# Reading the interface between a minibinder and TorD

The starting design is a helical minibinder of 92 residues, directed at the bacterial molecular chaperone TorD.

Target sequence: MVPTDMSTAKIGQLAATAGSLLLNEPDYGLQDTLQRAGYSVAGERQVRQLFFDRLGIPQSGLYLPPYEHVFRKRELIDGIWHFPPARYDGALAVEQVYRVLGFQRDEVSVSPLFSGANIPGDHLGLMLVFTGLALQGIAADDDGNMALRAAINSFIQEHLGEWVDVFCESLPLSDTNGYLGALADAVKEASDLLKKWCTDNMRVGLPTAYANAH

Starting binder: SSGYTEAELAKMSLLQQLHVAQQDEIERNRKPANRQIRRPRARVQIDEAEGLVDELMIVFQDGPNPAVEAKLLAVLAGHADLLKAVDEINDD

The two are predicted to dock like this:
């Protein structure tokens, strides 16, 4: 049976969920779901420790910086990825898009680890929540809001590109069947759905844009 | 109480199952008062959108893809027109 294409609204909902998982400490519902899906999840305290060490605390020896401007500057040295420090002004382009399109990033539910830190707007979790809300907004418009479709297509291609795959590949430590492995799989699924949406959206918009250009 | 059976959940992808769990948690913790996204004033948004169009033009001038910049500018112009229409209705 060929899978049915997923709606723009549903892709948006799933992208926002994936973003939330990167921005928030795991809860009881997450752990039950991971167990049902066949992941071997450690105790609640250990899972929270992994979130803090891998995603929340830059000084951790296990920290993986979840920022586009940092990941784009990654260097492979002796088989190990090295990252520059995050910059407060590293996400100006992304933050301008948020401002213009009315994305209120301060209303996104985030872990207390992030609320007191002026994290850059190109945090993968924030960009996934933003993209998810934008897709839901596109889906609510009967005509599909061609202008917003083009902007979000461009945003995904520019900011949620190849580096997200590297992030997902890097996120699990040695335990790909644990919490971080499941988180990587969820984010990878969201990324793949967004890339497929861009391909499908280009087909819908391209014939019109092409005809007008000629 | 998601309303899905274990068999139905098992057919879903991981991310779909995580979304269901997230919605169940939100529903379980729902309070009588509606969550309200604080709406910015439409007039302030319109003025900022016009300024941001100019700023985005500058930021994307040095970007790697002029076609992306052109698309974003077209979208921002369309949004500014939409925000102007909302402002004419008058926000309360």
């Amino acid at each position: 049976m060929v899978p049915t294409d997923m709606s723009t609204a549903k892709i948006g909902q799933l992208a926002a969920t994936a973003g939330s998982l990167l921005l928030n400490e795991p809860d009881y519902g997450l752990q039950d779901t991971l167990q049902r899906a066949g992941y071997s999840v450690a105790g609640e305290r250990q899972v929270r420790q992994l979130f803090f060490d891998r995603l929340g605390i830059p000084q951790s020896g296990l920290y993986l910086p979840p920022y586009e401007h940092v990941f784009r500057k990654r260097e492979l040295i002796d088989g190990i990825w090295h990252f520059p420090p995050a910059r407060y002004d590293g996400a100006l382009a992304v933050e301008q898009v948020y401002r213009v399109l009315g994305f209120q990033r301060d209303e996104v539910s985030v872990s207390p680890l992030f609320s007191g830190a002026n994290i850059p707007g190109d945090h993968l979790g924030l960009m996934l929540v933003f993209t998810g809300l934008a897709l839901q907004g596109i889906a609510a418009d009967d005509d599909g809001n061609m202008a917003l479709r083009a902007a979000i297509n461009s945003f995904i291609q520019e900011h949620l590109g190849e580096w997200v795959d590297v992030f997902c590949e890097s996120l699990p430590l040695s335990d790909t069947n644990g919490y971080l492995g499941a988180l990587a799989d969820a984010v990878k699924e969201a990324s793949d759905l967004l890339k497929k949406w861009c391909t499908d959206n280009m087909r819908v918009g391209l014939p019109t844009a092409y005809a007008n250009a000629h | 109480s998601s309303g899905y059976t274990e068999a139905e959940l098992a057919k879903m992808s991981l991310l779909q199952q995580l979304h269901v769990a997230q919605q169940d948690e939100i529903e379980r913790n729902r309070k009588p008062a509606n969550r309200q996204i604080r709406r910015p004033r439409a007039r302030v948004q319109i003025d900022e959108a016009e300024g941001l169009v100019d700023e985005l033009m500058i930021v994307f001038q040095d970007g790697p893809n002029p076609a992306v910049e052109a698309k974003l500018l077209a979208v921002l112009a369309g949004h500014a027109d939409l925000l102007k229409a909302v402002d004419e209705i008058n926000d309360d």

All structures and binding effects described here come from computation, and none has been measured in the laboratory.

The binder sits mainly on the beginning of its second helix. Its L14, L15 and L18 rest on a largely nonpolar TorD surface that includes Y39, A186, A190 and L21. Around them, binder S13 hydrogen-bonds to target E189, and binder H19 and Q22 to target T17. From the first helix, E6 forms a salt bridge with target R36. This design is the initial lead, and each mutant is built on, and compared with, the current lead.

## The leucine patch and its surroundings

L14G+P40E+L56I is predicted to impair binding. The mutant has no reliable placement on TorD. Of the original residues, only L14 holds a steady contact, against target Y39, A182, D185 and A186. Glycine removes that side chain and tends to destabilize helices, making it a plausible cause, though the other mutations may contribute.

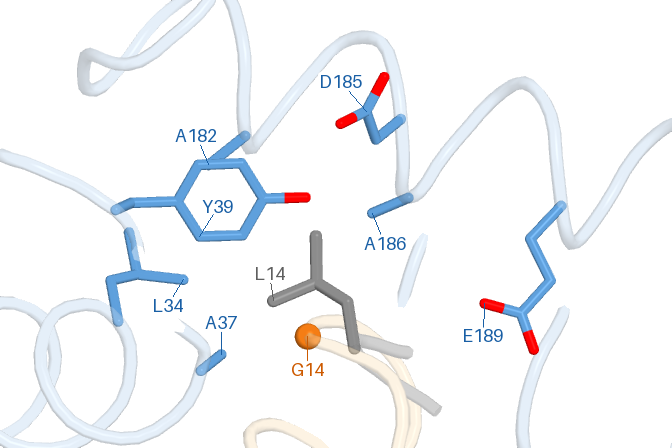
L14G is shown near target Y39, A182, D185 and A186, with the old side chain gray, the new one orange and target residues blue. These views use one predicted model apiece and draw its polar contacts as dashes; the text follows the consensus of the predictions, so the two can differ.

E25Q+V75A leaves predicted binding about the same. Glutamine replaces a like-charge encounter with target D27 by a hydrogen bond, while position 75 stays off the interface. The pose shifts, however, and binder E6 and L9 lose target R36, so gains and losses may cancel. The lead is unchanged.

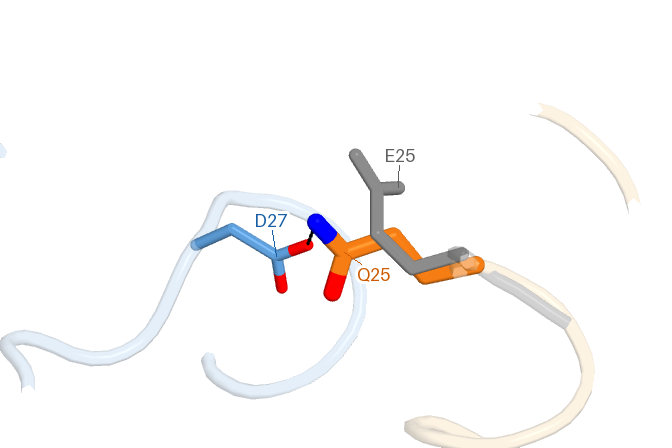
E25Q is shown beside target D27.

## The third helix and the far end of the second

Q61E is expected to make little difference. Neither side chain touches TorD steadily, so the added charge has no obvious partner. The pose moves and binder L14 loses target D185, and the mutation is not kept.

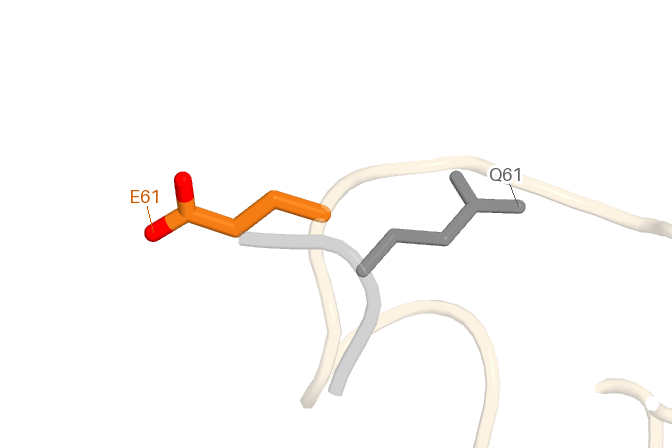
Q61E is shown with no target residue close enough to draw.

With R43N+F60M, the binder is predicted to bind more tightly. The pose shifts, and M60, on the third helix, reaches target Y210, where phenylalanine had no stable partner. Position 43 makes no steady contact before or after. Flexible methionine may settle more easily than a rigid ring, but the two mutations cannot be separated. This mutant becomes the current lead.

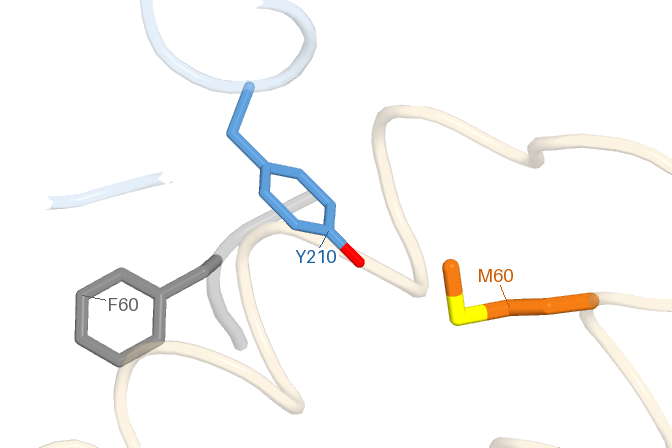
F60M is shown near target Y210, with the old binder laid onto the new pose.

P40I is predicted to improve binding greatly. In the current lead, this second-helix proline touches target L101. Isoleucine instead nestles among target F130, L133, A134 and L148. The pose shifts again: binder Q36 gains target F103 and a hydrogen bond to the Q104 backbone, while binder Q22 leaves target T17. Isoleucine probably both fills a hydrophobic pocket and restores the backbone hydrogen bond that proline denies a helix. P40I is carried forward.

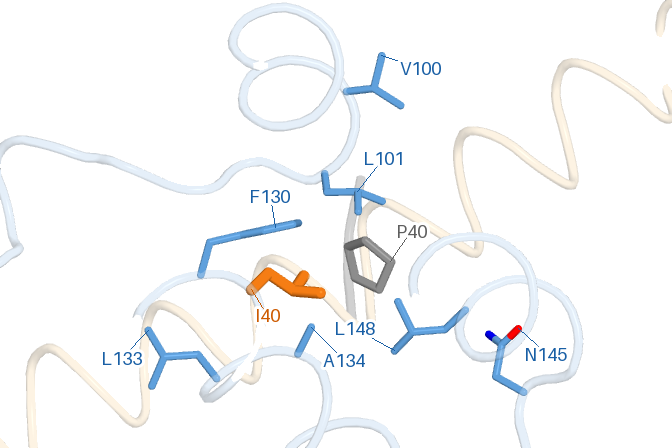
P40I is shown among target L101, F130, L133, A134 and L148.

## Along the second helix

L14E+Q16N is expected to hurt badly. E14 hydrogen-bonds to target Y39 but gives up leucine's contacts with A182, D185 and A186. N16 trades target L14 for a hydrogen bond to K10, and binder S13 loses its bond to target E189. A carboxylate probably suits this site poorly, with nonpolar surface to cover and acidic D185 and E189 nearby, although Q16N may share the cost.

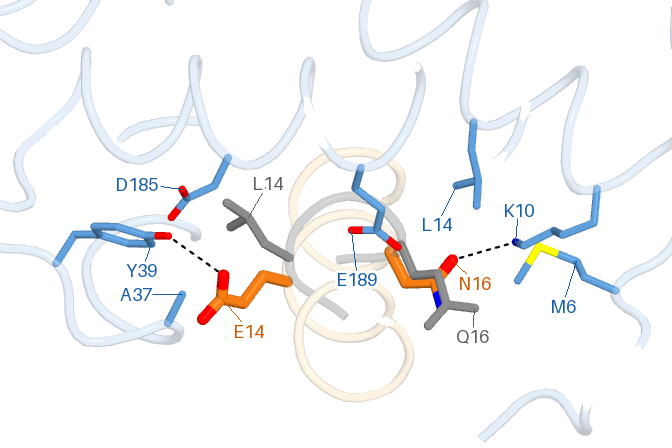
L14E+Q16N is shown near target K10, L14, Y39, D185 and E189.

By the model, Q36N+I40M is about as likely to bind as the current lead. N36 keeps target F103 and the hydrogen bond to the Q104 backbone, but loses L133. M40 stays in the pocket, giving up target L148 and adding L101 and F103. The site appears to accept either hydrophobic shape, and the lead stays as it is.

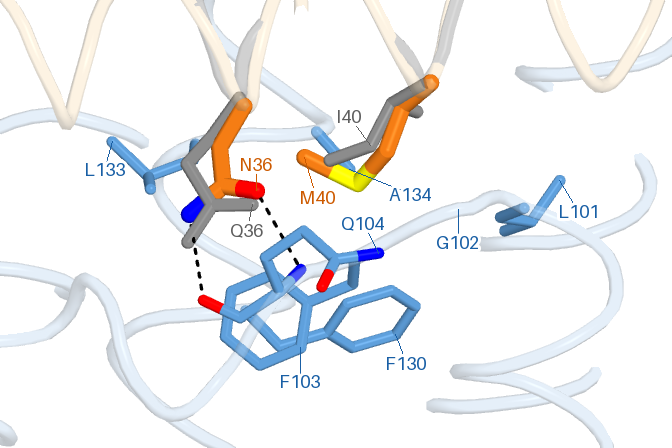
Q36N+I40M is shown with target L101, F103, Q104, F130, L133 and A134.

L18M+Q36N+R41I is expected to help. M18 keeps target L21 and L30 and exchanges T33 for the more hydrophobic L34. N36 again holds the Q104 backbone, and I41 retains target G137 without arginine's contacts to A140 and D141. Elsewhere, binder L15 gains target A186. A better fit among the leucines is plausible, but no mutation is tested alone. All three enter the current lead.

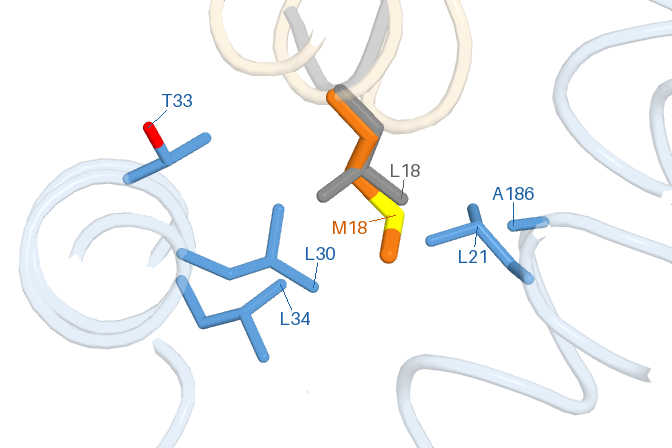
L18M is shown against target L21, L30, T33 and L34.

M18V+P64E is predicted to bind much more weakly. Valine still touches target L21 and L30 but falls short of L34, and its branched shape is less favorable in a helix. In the loop after the third helix, P64 lies against target L92 and A93, whereas glutamate finds no lasting partner. Both mutations remove nonpolar contact, and either could explain the decline.

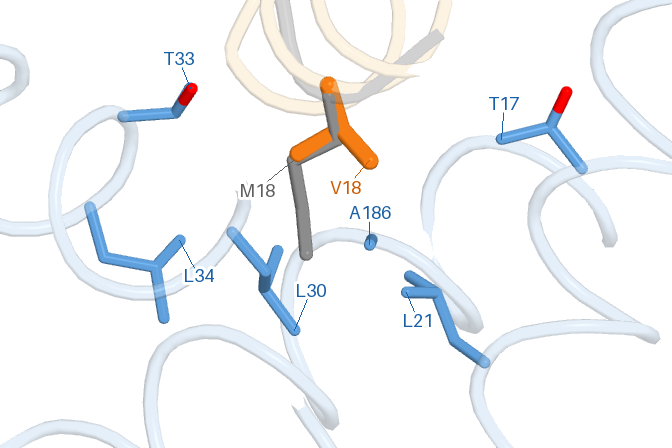
M18V is shown near target L21, L30 and L34.

L14Y+Q17N makes binding less likely, by the model. Tyrosine keeps target Y39 and D185 but loses A182 and A186, suggesting that its ring fits less closely than leucine. Position 17 only grazes target T33 and A37 in either form. The salt bridge from binder E6 to target R36 also disappears.

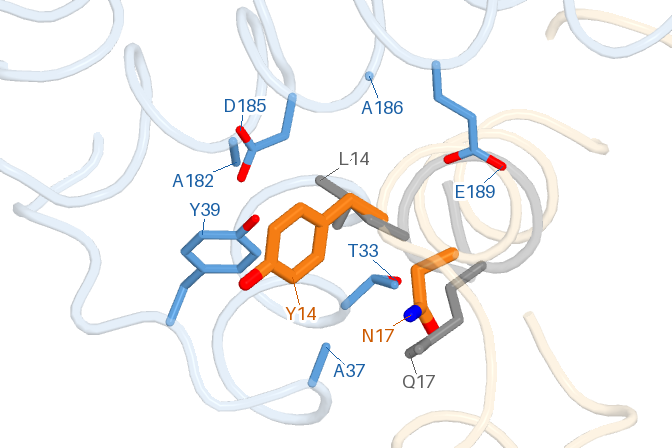
L14Y+Q17N is shown with target T33, A37, Y39, A182, D185 and A186.

## Charged and polar contacts

E6R is predicted to impair binding severely. The salt bridge with target R36 is gone, arginine finds no replacement, and binder L14 loses target A186. Since E25Q+V75A lost the same bridge at little overall cost, repulsion between the two arginines may add to the penalty here.

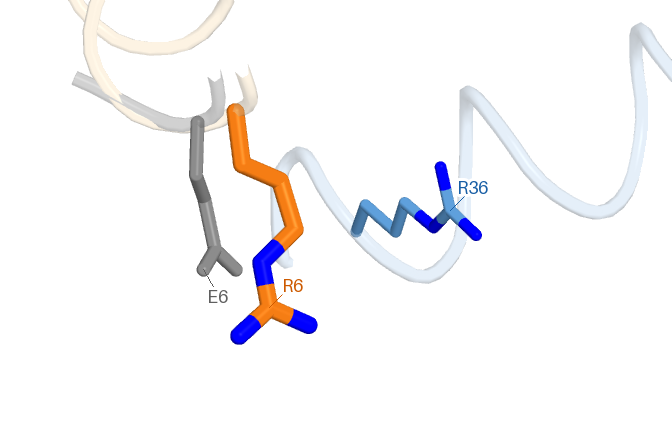
E6R is shown beside target R36.

Shortening a fourth-helix side chain with E69D is expected to hurt greatly. Glutamate lies against target Q96 and forms a salt bridge with R99. Aspartate has the same charge, yet loses both and only brushes target L92. Reach seems to matter as well as charge, and new contacts elsewhere do not compensate.

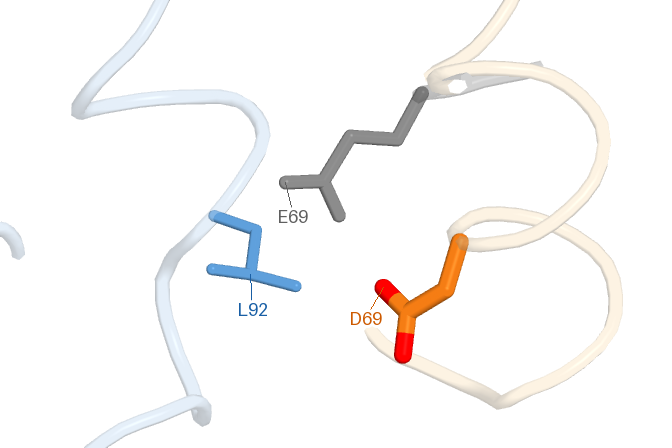
E69D is shown near target L92, with the old binder laid onto the new pose.

S13M+N43F+M57G is far less likely to bind, by the model, and no dependable pose emerges. In the current lead, S13 hydrogen-bonds to target E189, N43 bonds to the backbone of target V100 and L101, and M57 covers target A150, A151 and Y210. The replacement side chains cannot make those hydrogen bonds or fill that space, so several causes are possible.

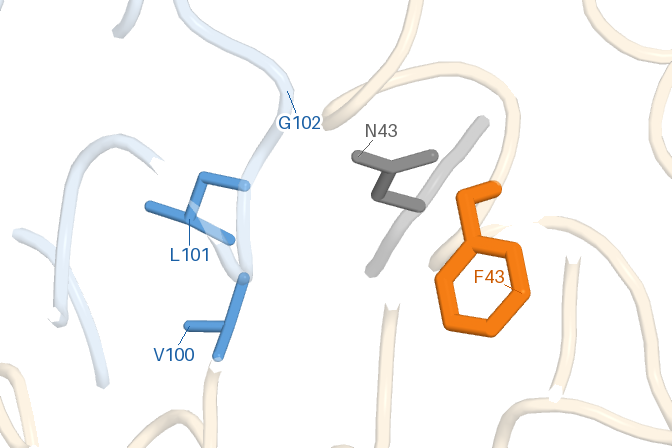
N43F is shown near target V100, L101 and G102, with the mutant laid onto the earlier design's pose.

With R39S, the binder is predicted to bind far more weakly. Arginine stretches along target G102 and Q104 and pairs with E107, whereas serine makes no steady contact. The pose shifts, and binder N36 loses target F103 and the Q104 backbone. R39 thus appears to hold its neighbors against this target loop too.

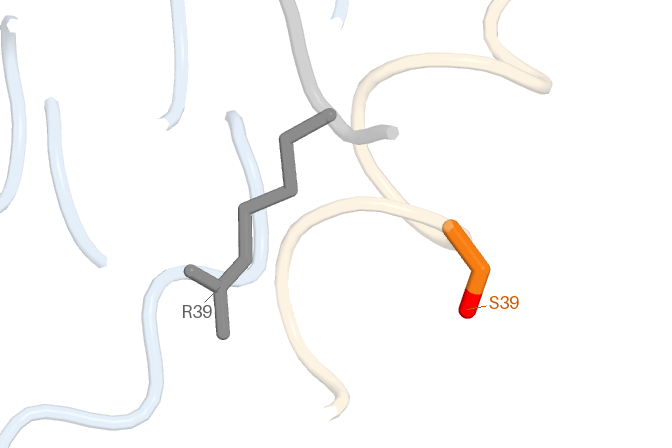
R39S is shown with the old binder laid onto the new pose and no target residue close enough to draw.

## Nonpolar faces of the second and third helices

L15Y is expected to hurt considerably. Leucine fits among target L14, A18, A186, E189 and A190, and its backbone hydrogen-bonds to E189. Tyrosine retains only target L14, and binder S13 also loses its bond to E189. The ring is probably too bulky for this alanine-lined hollow.

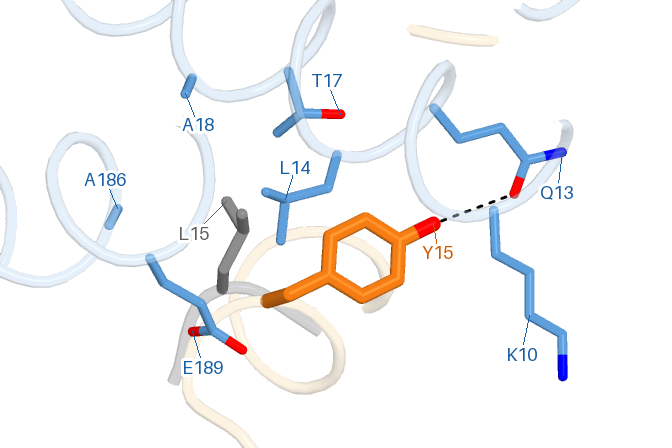
L15Y is shown with target L14, A18, A186 and E189.

For A21M+L56N+N65R, the prediction is much weaker binding, without a trustworthy pose. In the current lead, A21 sits against target T33, L56 against A151, and the backbone of N65 bonds to target Q96. Methionine may crowd the first site and asparagine may be too polar for the second, but the individual effects are unresolved.

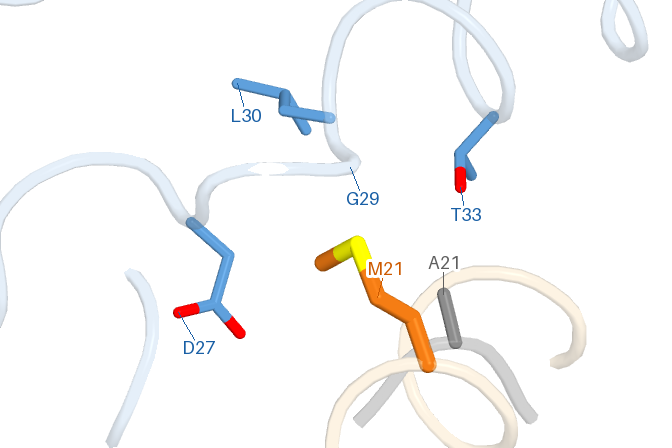
A21M is shown near target D27, L30 and T33.

## The whole interface

The best design overall is the mutant that added L18M+Q36N+R41I, giving L18M+Q36N+P40I+R41I+R43N+F60M relative to the start. It is predicted to bind far more tightly than the starting design, with a confidently modelled interface.

Final binder: SSGYTEAELAKMSLLQQMHVAQQDEIERNRKPANRNIRRIIANVQIDEAEGLVDELMIVMQDGPNPAVEAKLLAVLAGHADLLKAVDEINDD

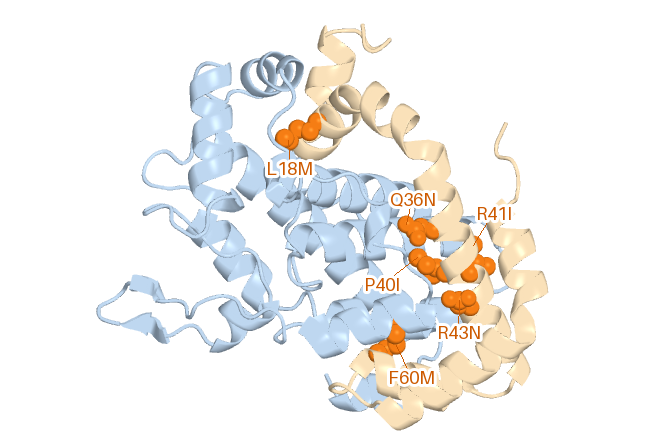
The final complex is shown with TorD pale blue, the binder pale orange and side chains that differ from the start as orange spheres.

The predictions favor a binder that covers several nonpolar patches of TorD with closely fitting side chains. They favor leucine at binder positions 14 and 15, near target A186, and a long hydrophobic residue such as methionine at 18, among target L21, L30 and L34. Position 40 suits isoleucine, or apparently methionine, against target F130 and A134. Binder L56, M57, M60 and P64 extend the nonpolar contact around target A151, V97 and L92, though none was changed alone.

Around these patches, the predictions favor polar groups with the right charge and reach: binder E6 for target R36, R39 for target E107, and E69 for target R99. Binder S13 adds a hydrogen bond to target E189, and amides at 36 and 43 bond to the target backbone.

They argue against proline at binder position 40, tyrosine at 15, a positive charge at 6, and shorter side chains at 39 or 69. On weaker evidence from combined mutations, they also discourage glycine, glutamate or tyrosine at 14 and valine at 18.